Q: The target is an ABM domain-containing protein from Acetobacter: MSEEITVVAFVKAKPGAEQQVADAMKGCVAPTRQEAGNLSYVPQKDQDDPQTFVFVERWVSRQSLNEHMETPHFKAMIASVQDLLDAPVTVHVLKPLAGV

The starting nanobody, numbered sequentially, is: DVQLVESGGGLVQAGGSLRVSCAASGRSISKYVIGWFRQAPGKEREFVAAIVVIGGKTYYADSVKGRFTISRDSAKNTVYLQMNSLKPEDTAVYYCAASLIYSEEMIYSEKLYQYWGQGTQVTVSS

Modelled complex:
Amino acid sequence: MSEEITVVAFVKAKPGAEQQVADAMKGCVAPTRQEAGNLSYVPQKDQDDPQTFVFVERWVSRQSLNEHMETPHFKAMIASVQDLLDAPVTVHVLKPLAGV
Amino acid sequence: DVQLVESGGGLVQAGGSLRVSCAASGRSISKYVIGWFRQAPGKEREFVAAIVVIGGKTYYADSVKGRFTISRDSAKNTVYLQMNSLKPEDTAVYYCAASLIYSEEMIYSEKLYQYWGQGTQVTVSS
């Protein structure tokens, strides 16, 4: 509970690369959900900005996120999108505000 | 892939200054986080400094804060580490690294960075 984390990762595709980015993000879903520390992993697209995608993720711990970043499927996704983005993938590691 | 080549290492006396460079090719660095790490003989590689190329935000290890300055020249696709007030403890191989991922929390960790140069030797004589 207090060790669980929420992760939000913003992915900004170059104009014209949106489908390729979406496909790369989708390809990472099944193997990520097989990781013991993954509680949920959902790529999403912004309904108003076609360039913006967001991973919404839950992990049992910070260590589980670190392990995820060492996996072949994560590294493959990063390699596949490195030429398709307008900005670095911006990652926020989050927990609920107190009292919610 | 982005290729990273460090240069500018050498021998310098304690108290001196040196600037090392990280020249990138293959890709523009504009969407990357660029970091400097160093490894002394018999020690683990450690974080030195990083810059988020978009926006120019910088991060430093406590051991170099106030002495080292990281900067970028996007036109030259190059990141610099200006090292002042050098100490024998700064002797190491200095590695440039790049990450497509920006996280304030993870920026200090080698695990964030996907691409690495071969390193440049900096030796500070006592």

A: All structures and binding effects here are inferred by computation, not measured.

Q: What do the binder mutations Leu100Ile, Tyr102Pro, Glu105Asp and Tyr115Ile do?

A: In CDR3, Leu100 and Tyr102 pair with the target's backbone, Glu105 salt-bridges target Arg62, and Tyr115 hydrogen-bonds target Gln82. The variant is predicted to bind far worse, with no reliable pose. Proline cannot donate a backbone hydrogen bond, making it a suspect, though no mutation is isolated.

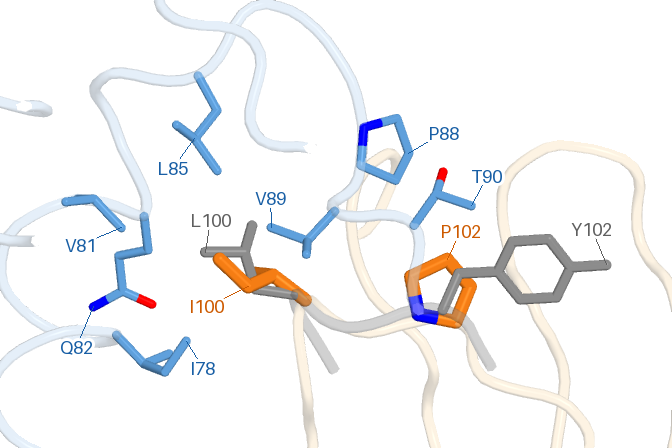
Leu100Ile and Tyr102Pro (old side chains gray, new orange) near target Ile78, Pro88 and Val89 (blue). Here and below, any dashes link polar atoms that lie close in one sampled model; a bond that most other predictions lack is treated as absent in the text.

Q: What about Tyr102Ile alone?

A: Tyr102 rests on target Pro88 and bonds backbone to backbone with Val89 and Val91. Isoleucine is predicted to destabilize the complex. All those contacts survive, so they don't explain the loss.

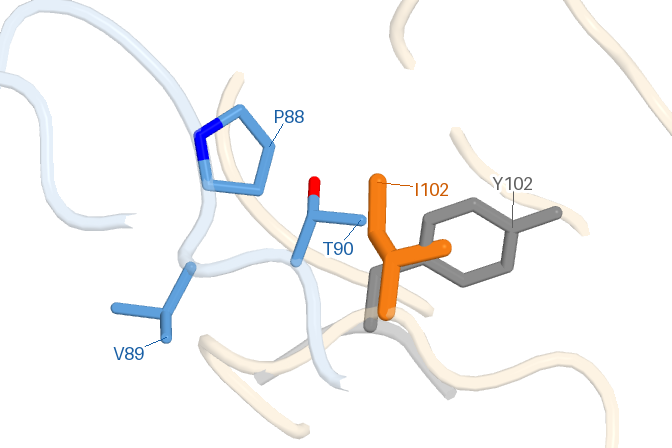
Tyr102Ile beside target Pro88, Val89 and Thr90.

Q: And Tyr102Leu?

A: Replacing the same ring over target Pro88, leucine is predicted to bind worse too. The backbone bonds remain, but the Pro88 contact goes. Both rounds suggest that a flat aromatic suits this spot better than a branched aliphatic.

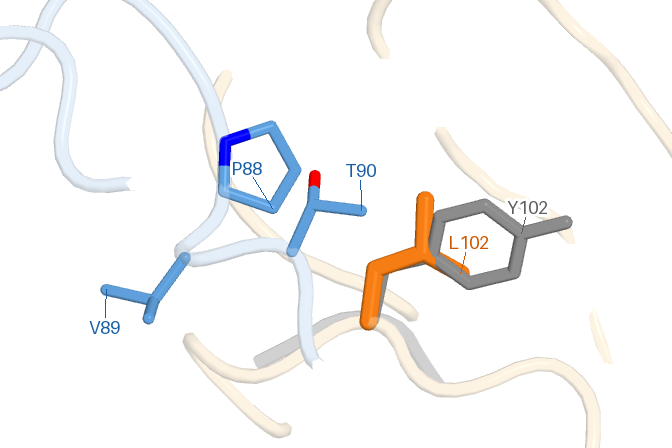
Tyr102Leu beside target Pro88, Val89 and Thr90.

Q: How does Lys111Ser fare?

A: Lys111, in CDR3, only grazes target Asn66, Met69 and Glu70. Predicted binding is about unchanged. Serine hydrogen-bonds Asn66, perhaps offset by binder Met106 leaving target Val91. The mutation isn't kept.

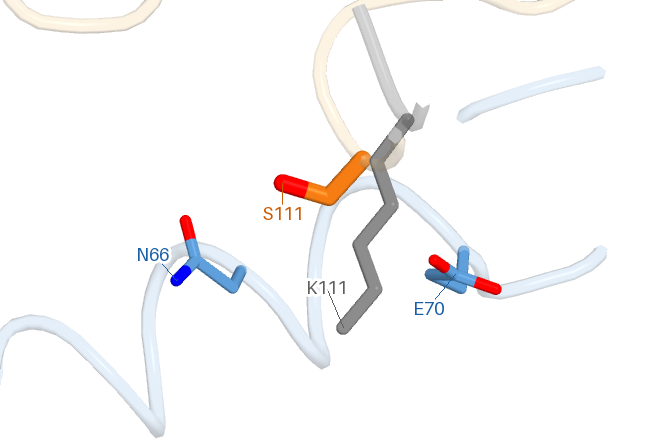
Lys111Ser near target Asn66 and Glu70.

Q: What about Tyr32Ile with Met106Leu?

A: Tyr32, in CDR1, brushes target Gln82, while Met106 lies against target Met69 and Val91. The pair is predicted to bind worse. Leu106 trades Val91 for Val93, and two salt bridges form elsewhere, but binder Glu105 loses its bridge to target Arg62. Neither mutation can be blamed alone.

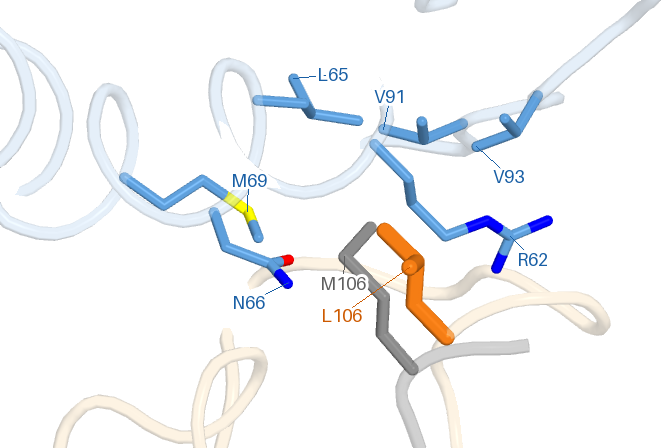
Met106Leu among target Met69, Val91 and Val93.

Q: And Tyr32Phe with Gln114Trp?

A: Tyr32 skims target Gln82, and CDR3's Gln114 skims target Ile78. The complex is predicted to be about as stable. Trp114 meets target Lys75 and Ile78, but binder Ile101 and Met106 leave target Val91, possibly cancelling any gain.

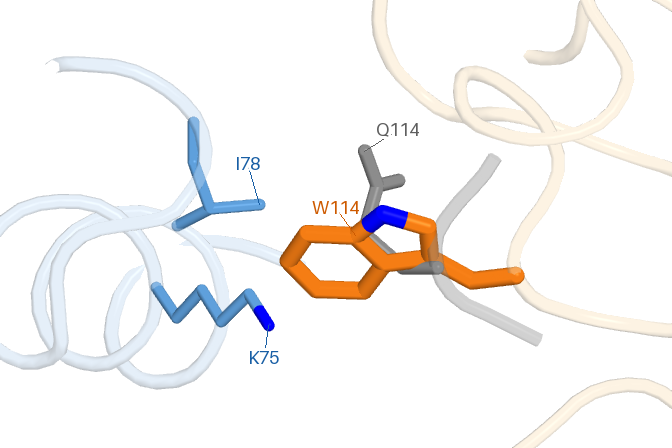
Gln114Trp near target Lys75 and Ile78.

Q: What comes of Arg27Val, Leu100Tyr, Glu105Asp and Gln114Ala?

A: CDR1's Arg27 salt-bridges target Asp83, as Glu105 does Arg62. Leu100 contacts target Ile78, Gln82 and Leu85, with Gln114 near Ile78. These mutations are predicted to destabilize the complex. Asp105 keeps its bridge, but Val27 cannot, and Tyr100 loses Gln82 and Leu85. Either loss could contribute.

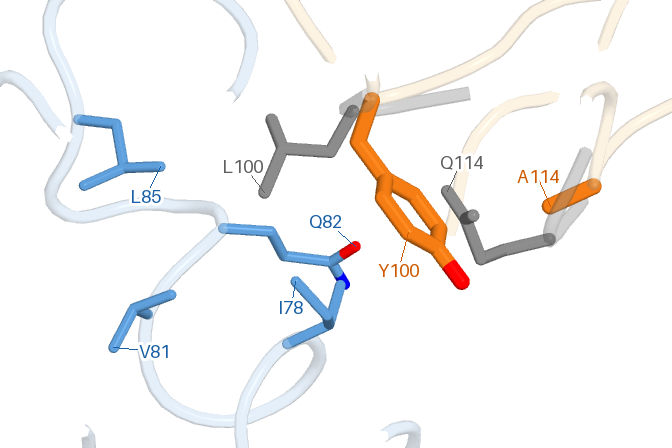
Leu100Tyr and Gln114Ala near target Ile78, Gln82 and Leu85.

Q: What about Tyr32Trp with Tyr115Ile?

A: Both tyrosines adjoin target Gln82, with Tyr115 hydrogen-bonding it. Predicted binding hardly moves. Trp32 still only grazes Gln82, and Ile115 makes no lasting contact, hinting that the bond is dispensable.

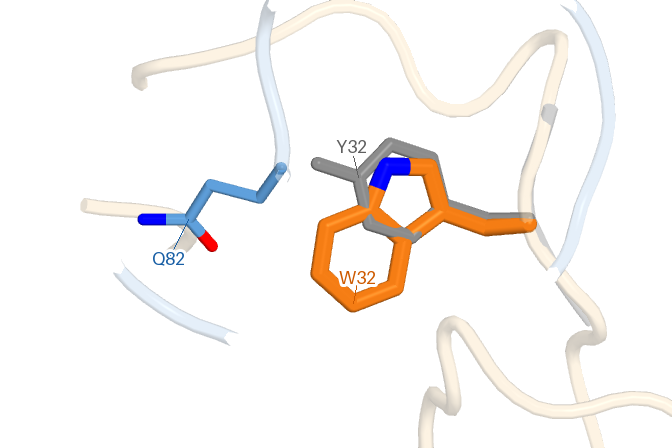
Tyr32Trp near target Gln82.

Q: And Tyr115Asn alone?

A: This replaces the same partner of target Gln82, and the variant is predicted to bind about equally well. Asn115 has no persistent contact, so that bond probably adds little.

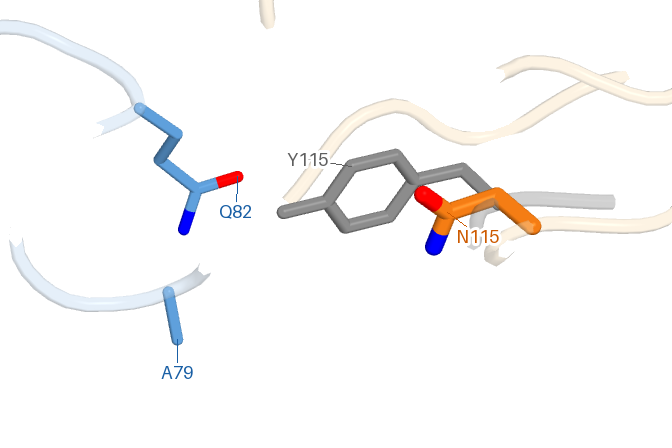
Tyr115Asn near target Ala79 and Gln82.

Q: How do Leu100Trp and Lys111Arg fare?

A: Leu100 sits against target Ile78, Gln82 and Leu85, while Lys111 skirts the target helix around Asn66. The variant is predicted to bind far worse, leaving the starting design as the running best. Arg111 reaches Asn66, and Trp100 gains target Phe74 but loses Gln82 and Leu85. Tryptophan may be too bulky, though its effect isn't isolated.

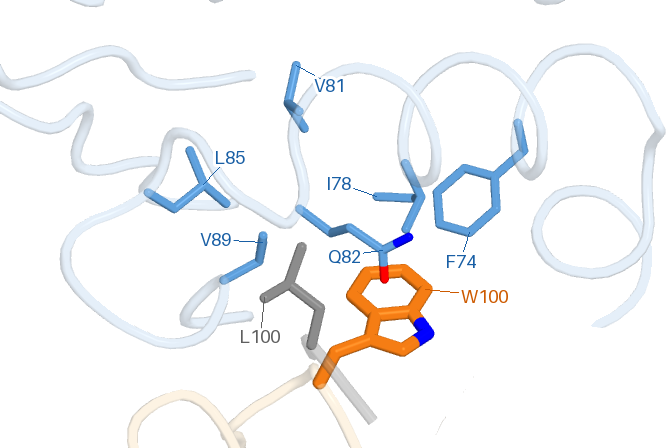
Leu100Trp among target Phe74, Ile78, Gln82 and Leu85.

Q: What about Met106Leu with Lys111Ser?

A: Met106 touches target Met69 and Val91, and Lys111 only brushes the target's Asn66 helix. This pair is predicted to stabilize the complex and becomes the running best. Leu106 nestles against target Arg62, Leu65, Met69 and Val93, while Ser111 hydrogen-bonds target Glu70 and the Asn66 backbone. Serine alone is neutral, and leucine loses alongside Tyr32Ile, so the two may cooperate in fitting closely against this helix.

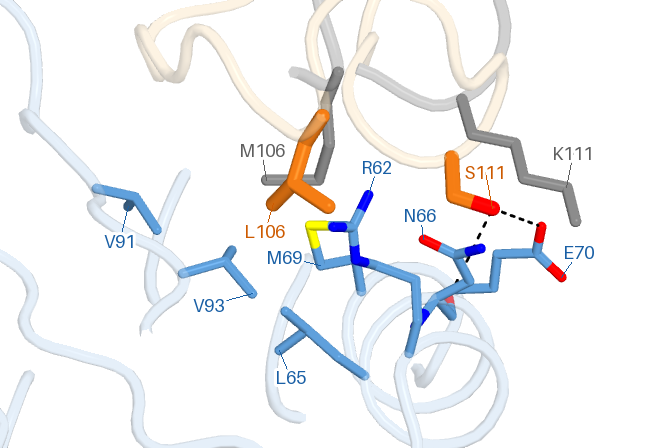
Met106Leu and Lys111Ser near target Leu65, Asn66, Met69 and Glu70.

Q: And Tyr32Thr with Ser109Tyr?

A: Tyr32 lightly touches target Gln82, and CDR3's Ser109 lightly touches target Asn66. The variant is predicted to bind worse than the running best. Tyr109 leans on target Arg62, while binder Glu105 and Ser111 lose hydrogen bonds to target Arg62 and Glu70. The ring may disturb that fit, though losing Tyr32 could also matter.

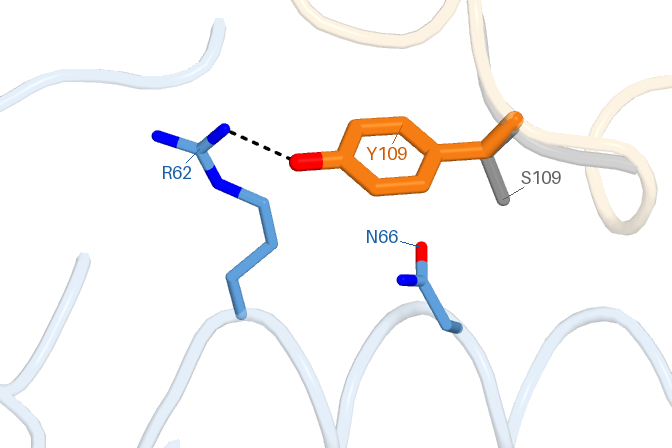
Ser109Tyr near target Arg62 and Asn66.

Q: What does Leu100Phe do?

A: Leu100 contacts target Ile78, Gln82 and Leu85 and bonds to Val89's backbone. Phenylalanine is predicted to bind better and is carried forward. It keeps those contacts and adds target Val81 and Pro88. Its ring probably fills this largely nonpolar hollow without tyrosine's hydroxyl or tryptophan's bulk.

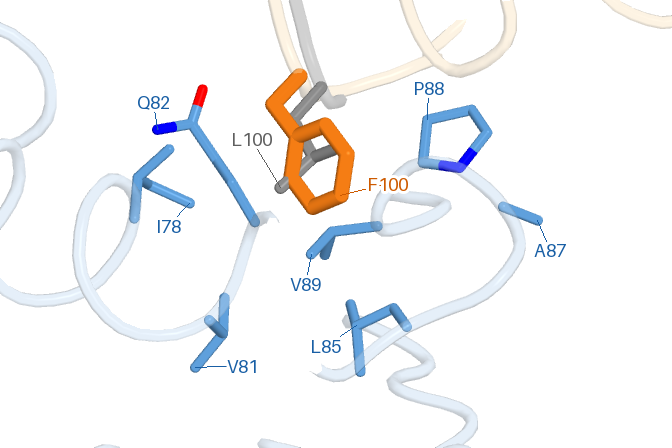
Leu100Phe among target Ile78, Val81, Leu85 and Pro88.

Q: What about Ile101Phe, Glu105Arg, Ser109Arg and Tyr115Asn?

A: Ile101 touches target Phe74, Ile78 and Val91. Glu105 and Tyr115 hydrogen-bond target Arg62 and Gln82 respectively, and Ser109 grazes target Asn66. The set is predicted to destabilize the complex greatly, and no trustworthy pose emerges. Crowding at position 101 or new positive charges near Arg62 could be responsible.

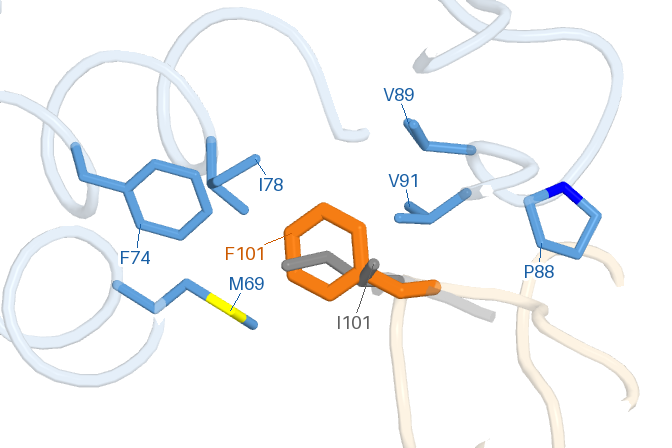
Ile101Phe near target Phe74, Ile78 and Val91.

Q: And Lys31Phe, Tyr32Lys, Glu105Asp and Leu106Lys?

A: In CDR1, Lys31 hydrogen-bonds target Leu85's backbone, and Tyr32 now bonds target Gln82. Glu105 and Leu106 meet target Arg62 and Val93, the leucine also covering Leu65 and Met69. This variant is predicted to bind far worse. Without a dependable pose the cause is uncertain, but lysine in leucine's nonpolar seat is plausibly costly.

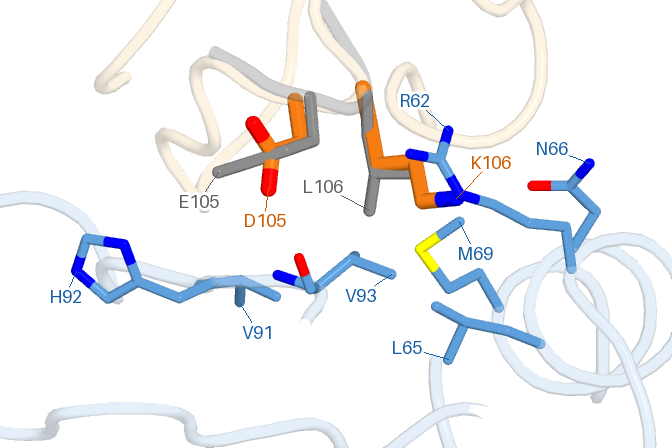
Leu106Lys and Glu105Asp, laid onto the earlier design's pose, near target Arg62, Leu65 and Met69.

Q: How do Gly55Asp, Ile101Val, Tyr108Gly and Ser109Val fare?

A: Gly55 in CDR2 and Tyr108 in CDR3 lack lasting contacts. Ile101 touches target Phe74, Ile78 and Val91, and Ser109 skims target Asn66. Together the mutations are predicted to stabilize the complex, and all four join the running best. Val101 drops Phe74, and binder Ser111 regains a hydrogen bond to Asn66's backbone. These small shifts don't clearly explain the gain or single out a mutation.

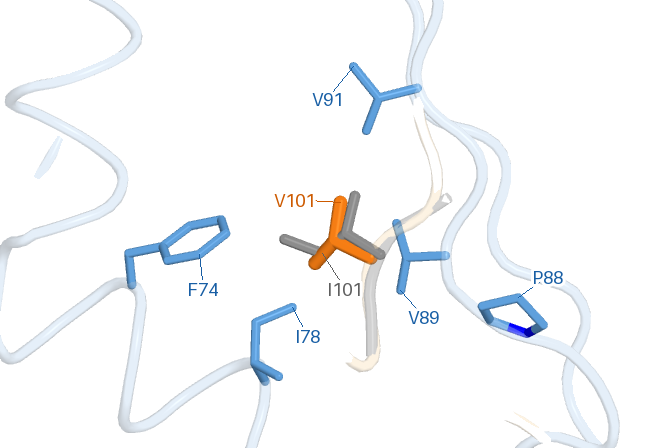
Ile101Val near target Phe74, Ile78 and Val91.

Q: What about Phe100Leu, Val101Ile, Ser103Tyr and Ser111Lys?

A: Phe100 fills the hollow by target Pro88, Val101 and Ser103 touch target Val91, and Ser111 bonds target Asn66 and Glu70. The result is predicted to bind worse. Tyr103 gains nonpolar contacts and Lys111 salt-bridges Glu70, but Leu100 misses Pro88, and the serines' hydrogen bonds to the target backbone disappear. Those losses may outweigh the gains.

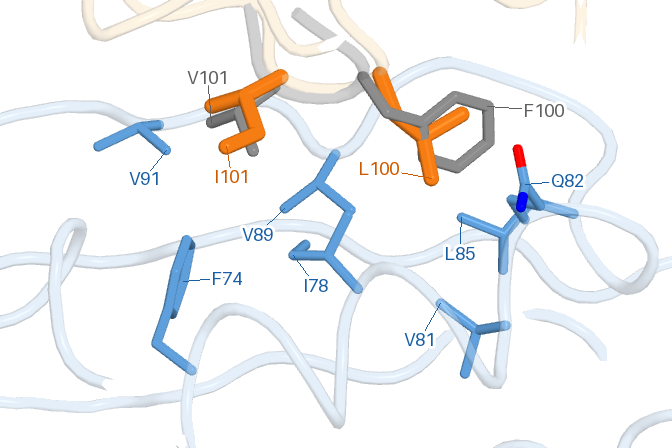
Phe100Leu and Val101Ile near target Phe74, Ile78 and Leu85.

Q: Which design is best overall?

A: The one carrying Gly55Asp, Leu100Phe, Ile101Val, Met106Leu, Tyr108Gly, Ser109Val and Lys111Ser, which is predicted to bind far better than the start, with a confidently modelled interface.

Its sequence is: DVQLVESGGGLVQAGGSLRVSCAASGRSISKYVIGWFRQAPGKEREFVAAIVVIDGKTYYADSVKGRFTISRDSAKNTVYLQMNSLKPEDTAVYYCAASFVYSEELIGVESLYQYWGQGTQVTVSS

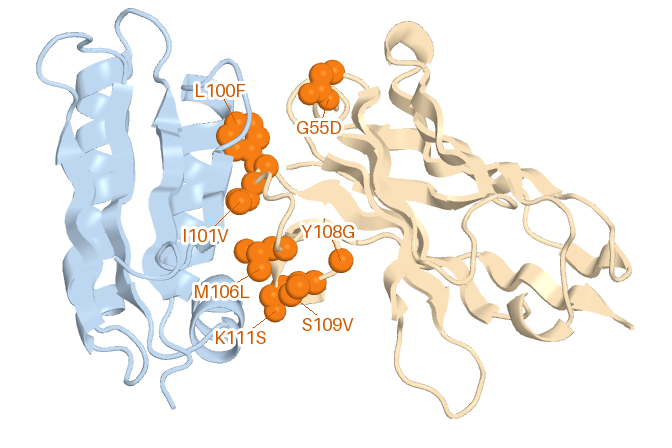
The final complex, with the target pale blue, the binder pale orange and mutated side chains as orange spheres.

Q: What does this target want from a binder?

A: The predictions favor a CDR3 whose backbone at positions 100 and 102 pairs with target Val89 and Val91. Around that pairing, they favor binder Phe100 in the nonpolar hollow, a small aliphatic at 101, Tyr102 over target Pro88, and Leu106 together with small, polar Ser111 against the target helix spanning Arg62 to Glu70. Binder Arg27, Lys31, Tyr32 and Ser103 supply further polar contacts, while position 115 appears tolerant.

They disfavor isoleucine or leucine at binder position 102. With less certainty, since these come combined with other mutations, they also argue against proline at 102, tyrosine or tryptophan at 100, bulky rings at 101 or 109, and positive charges at 105, 106 or 109.